Engineer: The target is pyrimidine/purine nucleoside phosphorylase from Salmonella typhimurium.

Target sequence: MLQSNEYFSGKVKSIGFTSSSTGRASVGVMAEGEYTFGTAEPEEMTVVSGALKVLLPGTVEWKVYTAGEVFNVPGHSEFHLQVAEPASYLCRYL

Starting minibinder: GQQQQQGGGEEEEEEEMRRQMQAAERRLEMLTALLRANPGSPRIRRAKRAALRYLREYYYYFPI

Computed backbone of the complex, before any changes:
Amino acid sequence: MLQSNEYFSGKVKSIGFTSSSTGRASVGVMAEGEYTFGTAEPEEMTVVSGALKVLLPGTVEWKVYTAGEVFNVPGHSEFHLQVAEPASYLCRYL
Amino acid sequence: GQQQQQGGGEEEEEEEMRRQMQAAERRLEMLTALLRANPGSPRIRRAKRAALRYLREYYYYFPI
């Protein structure tokens, strides 16, 4: 039921799960670094701690999201991140 | 009855895709380091962009 995932040699790690309150979701941590991730389904990303600097598809400006803030990524797309120090997130698959 | 081999085959295929994704991630990291050492190289920049495009296909199967 809990599924452990890792990316980029362990620099990003998440635990996927499903619950009645979230639907299908994951909680994860990104270490300092730059990342590109793709999406199949649309995703709602909530920053839990720290900050994520994000470039969303179809945009040219990077935007910083901090704890409690939410951004949405379209399905069948990609987004880019710059992470200055470890940050955590909740991702819900829509 | 049920054929349990089909379930086992899907797990083996998923594990292989994870290994391929991890290999693609390592290649992207290598190209990133190479571009840092050669910041004016259009060839390395193009190779890094291609590696990112290739890696994107795996995130359909392994979303964060």
């Amino acid at each position: 039921m809990l599924q452990s995932n890792e990316y980029f040699s362990g620099k990003v790690k998440s635990i996927g799960f499903t619950s009645s309150s979230t639907g299908r979701a994951s909680v994860g941590v990104m270490a300092e670094g730059e990342y590109t991730f793709g999406t199949a389904e649309p995703e709602e990303m909530t920053v839990v701690s720290g900050a994520l600097k994000v470039l969303l598809p179809g945009t040219v400006e990077w935007k910083v999201y901090t704890a409690g803030e939410v951004f949405n990524v379209p399905g069948h797309s990609e987004f880019h991140l710059q992470v200055a120090e470890p940050a955590s997130y909740l991702c819900r698959y829509l | 009855g049920q054929q349990q081999q089909q379930g086992g085959g899907e797990e083996e295929e998923e594990e292989e895709m994870r290994r391929q994704m991890q290999a693609a991630e390592r290649r992207l990291e290598m190209l990133t380091a190479l571009l840092r050492a050669n910041p004016g190289s259009p060839r390395i920049r193009r190779a890094k962009r291609a590696a990112l495009r290739y890696l994107r296909e795996y995130y359909y199967y392994f979303p964060i």

Analyst: All structures here, and all verdicts on whether a mutation strengthens, weakens or maintains binding, come from computation rather than measurement.

Engineer: The first step is Y60L, in the binder's second helix, where the tyrosine rests against target T39, A40 and H76. What happens?

Analyst: The calculation has no real preference, so the starting design remains the running best. Leucine reaches only target A40, which suggests that the ring's other contacts add little.

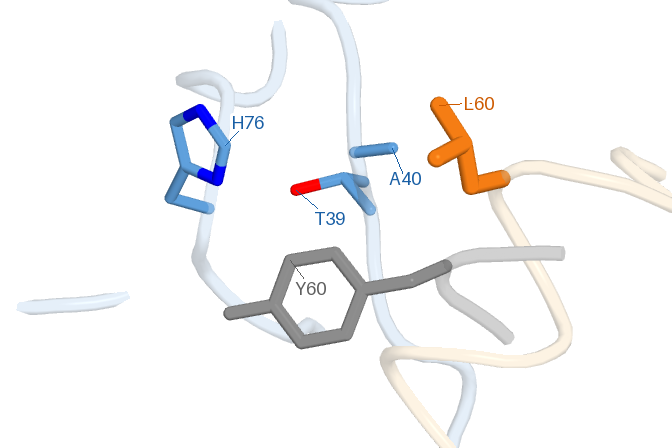
Y60L beside target T39, A40 and H76, with the old side chain gray, the new one orange and target residues blue. The close-ups each come from a single predicted structure, whose polar contacts are dashed; the discussion ignores those that don't recur across predictions.

Engineer: What about E57Q, on the same helix? The glutamate has no lasting contact with the target.

Analyst: It is slightly favored and joins the running best. Glutamine removes a negative charge but makes no lasting contact either, so contacts don't explain the gain.

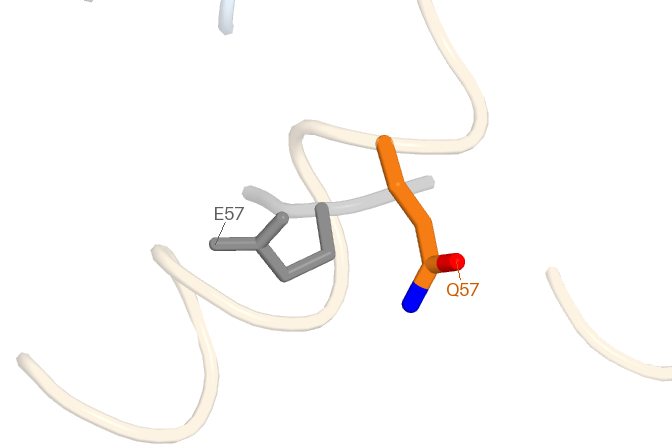
E57Q, with no target residue near enough to draw.

Engineer: Binder L52, also in the second helix, lies against target T36. How does L52F fare?

Analyst: The calculation strongly favors it, and it is carried forward. Phenylalanine keeps target T36 and also reaches target E78. Its broad ring probably covers more of these strands than leucine can.

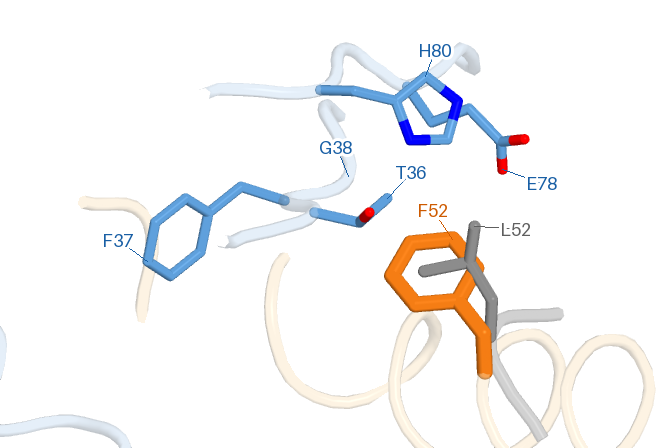
L52F with target T36, F37, G38, E78 and H80.

Engineer: In this running best, binder Y60 leans only on target A40. What does Y60A do?

Analyst: This mutation is favored and kept. Alanine only grazes target A40, so added contact isn't the reason. Its strong helix-forming tendency may help, or the site may suit something smaller than tyrosine or leucine.

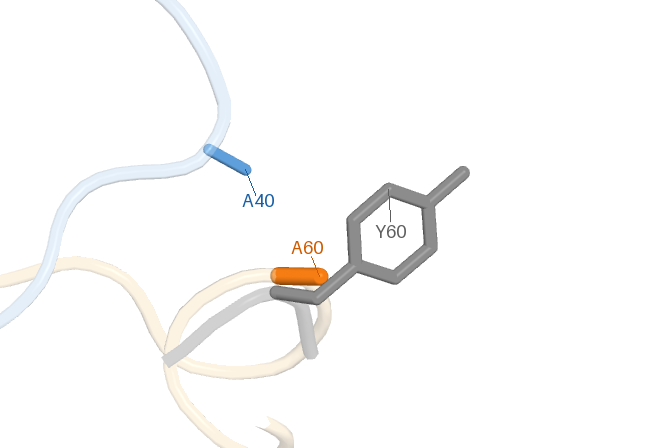
Y60A next to target A40.

Engineer: In the first helix, binder M21 sits against target Y7. And M21W?

Analyst: It is strongly disfavored by the calculation, so methionine stays. No reliable placement emerges, leaving no contacts to interpret. The rigid indole may be too bulky for the space beside target Y7.

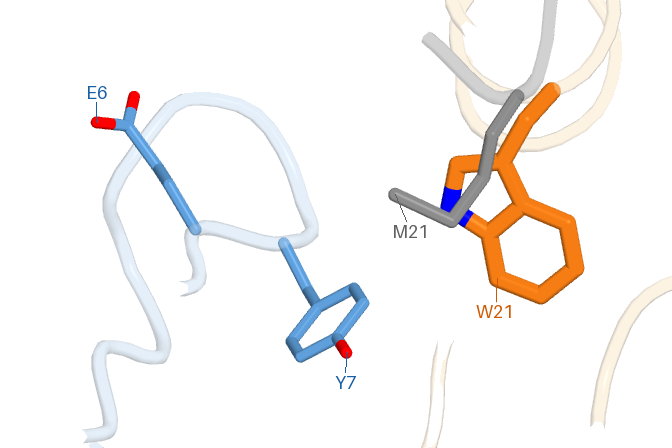
M21W with target E6 and Y7.

Engineer: On that helix, binder E29 touches target F8 and forms a salt bridge with target K11. How is E29W judged?

Analyst: It is disfavored and dropped. Tryptophan lies against both residues but cannot pair charges. Elsewhere, binder F62 gains contact with target N5 and Y7, while binder E14 loses its hydrogen bond to target Q3. A large ring may fit poorly at this partly polar spot.

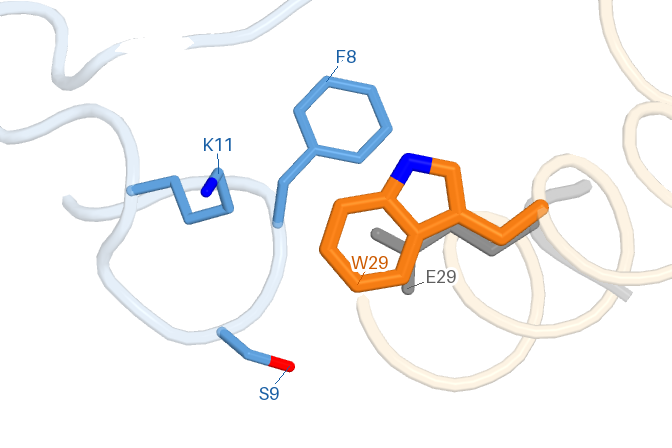
E29W near target F8, S9 and K11.

Engineer: Back at the methionine against target Y7, what comes of M21Q?

Analyst: The calculation disfavors it, and the running best stands. Glutamine hydrogen-bonds to the backbone of target E6 but gives up target Y7, and binder R56 loses its salt bridge to target E78. The polar bond seems a poor trade for nonpolar contact with a ring.

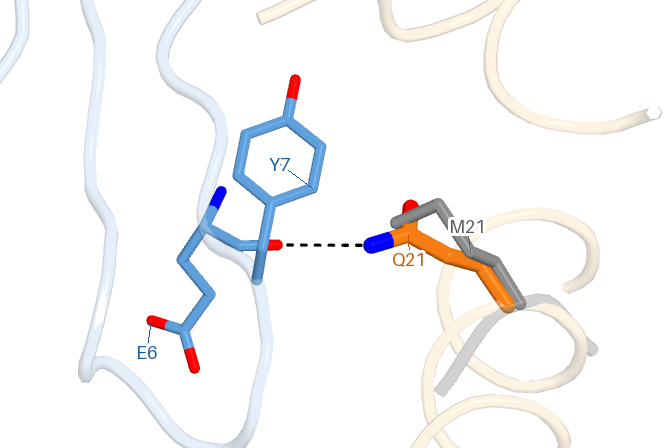
M21Q beside target E6 and Y7.

Engineer: And E29Q, at the glutamate that meets target F8 and K11?

Analyst: The result is about even, so glutamate stays. Glutamine holds on to target F8 without the salt bridge. That suggests the charge pair is dispensable, and that its loss alone doesn't explain the tryptophan result.

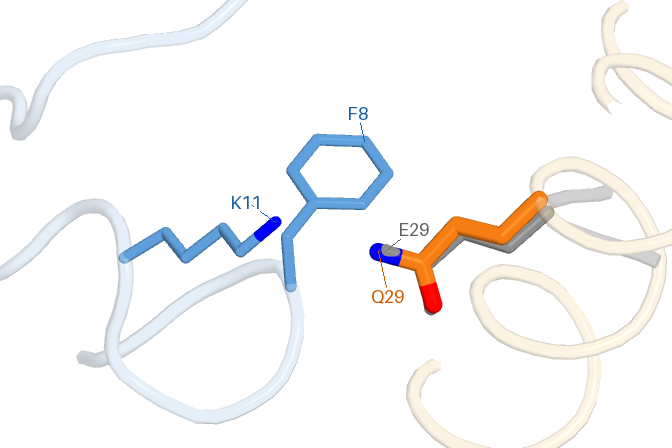
E29Q with target F8 and K11.

Engineer: M21L replaces the methionine on target Y7 with another nonpolar residue. How does that go?

Analyst: It is disfavored and not kept. Leucine still touches target Y7, so simply being nonpolar and in contact appears insufficient. Methionine's slim, flexible, nonpolar chain may fit in a way that leucine, glutamine and tryptophan cannot.

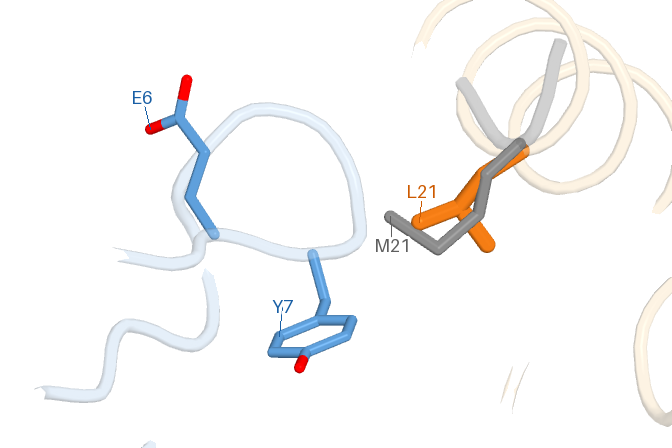
M21L alongside target E6 and Y7.

Engineer: Binder K48, in the second helix, has no regular partner on the target. What about K48A?

Analyst: The calculation is indifferent, and lysine remains. Alanine has no partner either. The backbone of binder I64 loses hydrogen bonds to target S14 and Y89 and gains one to target Y93, apparently at little net cost.

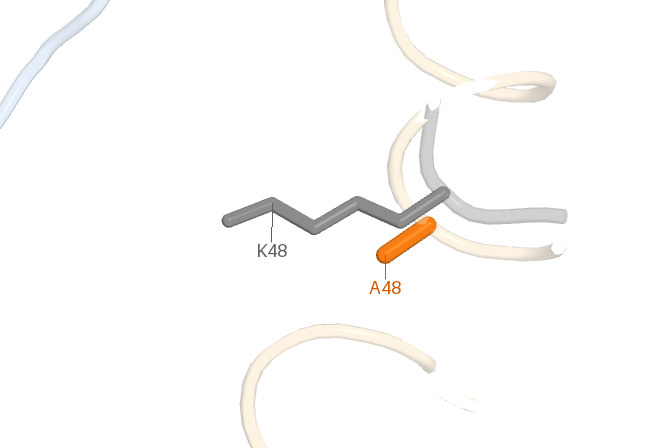
K48A, with no target residue close enough to show.

Engineer: Binder L28, in the first helix, presses on target F8. What follows from L28I?

Analyst: The calculation heavily disfavors it, so leucine is retained. Isoleucine makes no stable target contact, binder L55 also comes off target F8, and binder E29 loses its salt bridge. Although the two side chains are isomers, branching next to the backbone probably upsets the packing around that target ring.

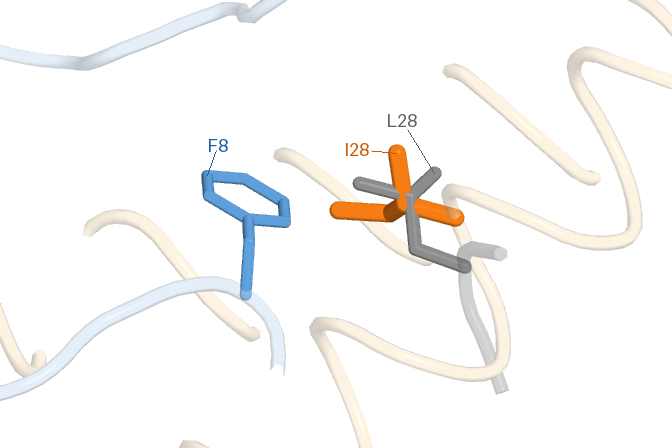
L28I beside target F8.

Engineer: In the second helix, binder R56 hydrogen-bonds to the backbone of target H76 and S77, rests on S77 and forms a salt bridge with target E78. What does R56A do?

Analyst: It is neither favored nor disfavored, and arginine stays. Alanine keeps none of those contacts. Perhaps they only just repay the cost of immobilizing a long, charged side chain and stripping away its water.

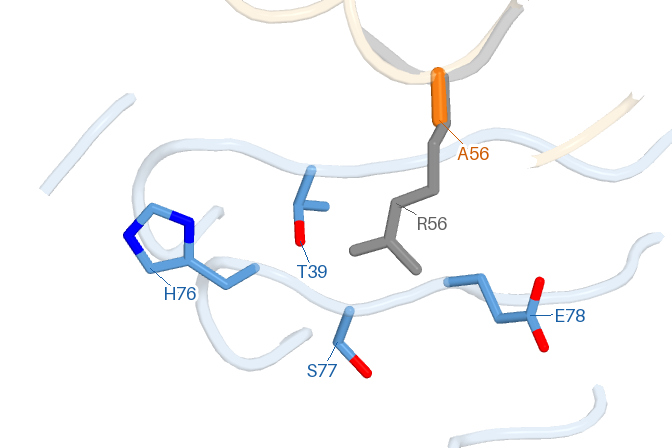
R56A with target T39, H76, S77 and E78.

Engineer: Binder R18, in the first helix, hydrogen-bonds to target N5 and the backbone of target S4. How about R18Y?

Analyst: That step comes out roughly level and isn't adopted. Tyrosine lies against target N5 and bonds to the backbone of target E6, plausibly exchanging one modest set of contacts for another.

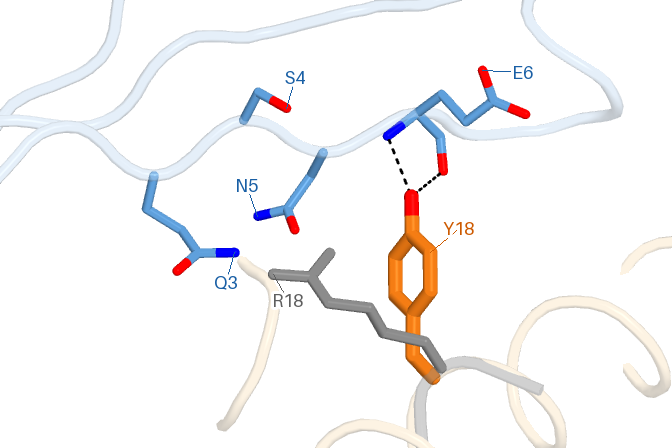
R18Y near target Q3, S4, N5 and E6.

Engineer: Returning to the arginine that engages target H76, S77 and E78, what is the verdict on R56S?

Analyst: It is disfavored, leaving the running best unchanged. Serine merely brushes target G38. Since alanine sheds the same arginine contacts without penalty, serine's weaker preference for a helix is the likelier cause.

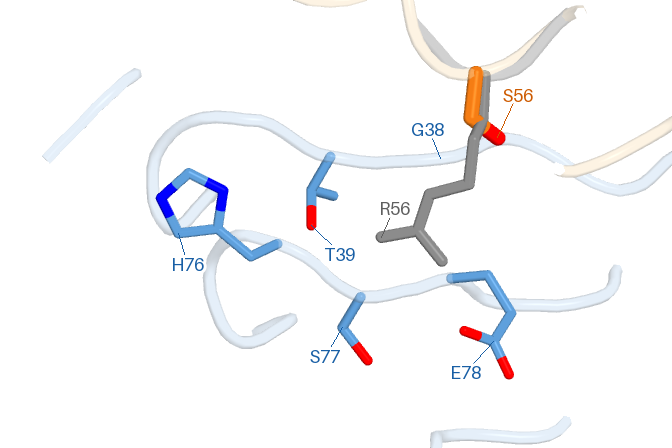
R56S with target G38, T39, H76, S77 and E78.

Engineer: And R18K, at the arginine bonded to target S4 and N5?

Analyst: The calculation favors it by a small margin, and it enters the running best. Lysine only skims those two residues, while binder F62 gains contact with target N5. That contact also appears in steps that bring no gain, so the cause is unclear.

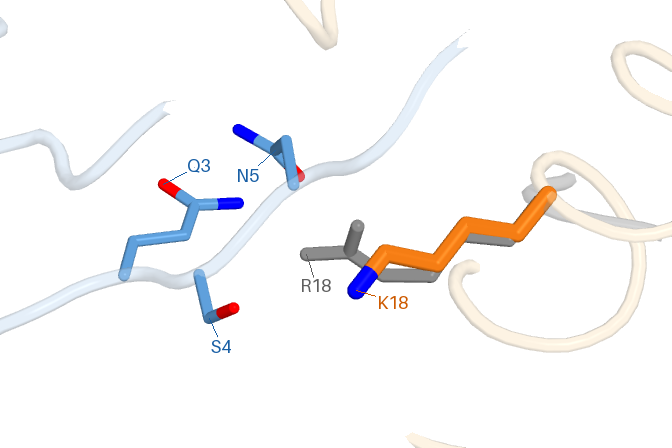
R18K beside target Q3, S4 and N5.

Engineer: Binder E14, in the first helix, now has only a glancing contact with target Q3. What does E14L bring?

Analyst: Essentially no change, so glutamate stays. Leucine finds no consistent partner, which fits a position on the fringe of the interface.

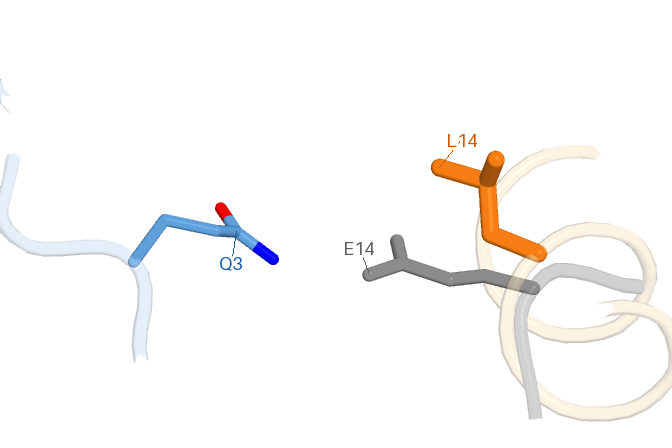
E14L near target Q3.

Engineer: With K18 in the binder, its R56 still contacts target S77 and pairs with target E78. How does R56A fare here?

Analyst: Again the calculation leans neither way, and arginine is retained. Alanine has no persistent target contact, and binder L28 loses its contact with target F8. The arginine still looks optional, and the L28I penalty probably reflects more than that single lost ring contact.

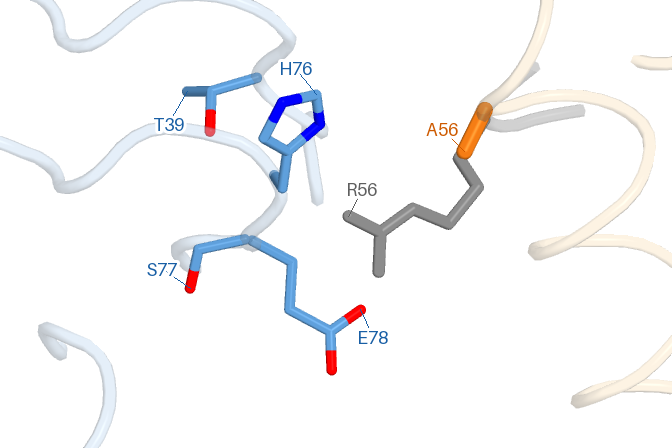
R56A alongside target T39, H76, S77 and E78.

Engineer: Which design is best overall?

Analyst: The one carrying R18K, L52F, E57Q and Y60A. The calculation strongly favors it over the start, and its interface is predicted with confidence.

Final sequence: GQQQQQGGGEEEEEEEMKRQMQAAERRLEMLTALLRANPGSPRIRRAKRAAFRYLRQYYAYFPI

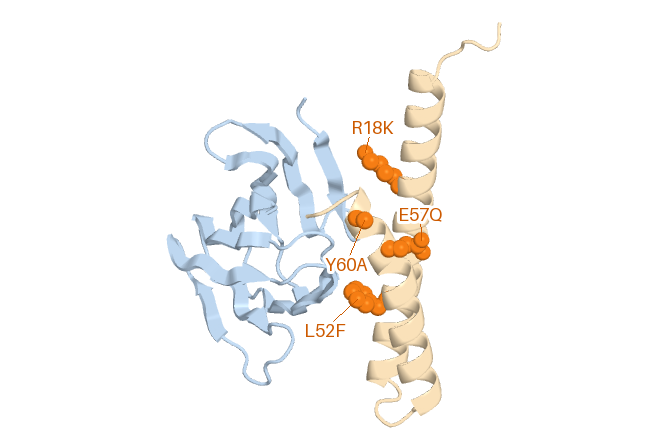
The whole final complex, with the target pale blue, the binder pale orange and side chains that differ from the start as orange spheres.

Engineer: So what does this target want from a binder?

Analyst: The predictions favor closely fitted nonpolar side chains around target Y7 and F8: methionine at binder position 21 and leucine at 28. They also favor phenylalanine at binder position 52, across target T36 and E78, which gives the largest predicted gain of any step. Alanine is preferred at 60 and, slightly, glutamine at 57 and lysine at 18.

Binder E25, L55 and Y59 also surround those target rings, and the backbone of the binder's tail, F62 to I64, hydrogen-bonds to target Y7, S26, Y89 and Y93. None of these binder positions is mutated, so their preferences remain untested.

The predictions argue against tryptophan, glutamine or leucine at binder position 21, isoleucine at 28, tryptophan at 29 and serine at 56. Either salt bridge, to target K11 or E78, can go with little change in predicted binding, so shape appears to matter more here than charge pairing.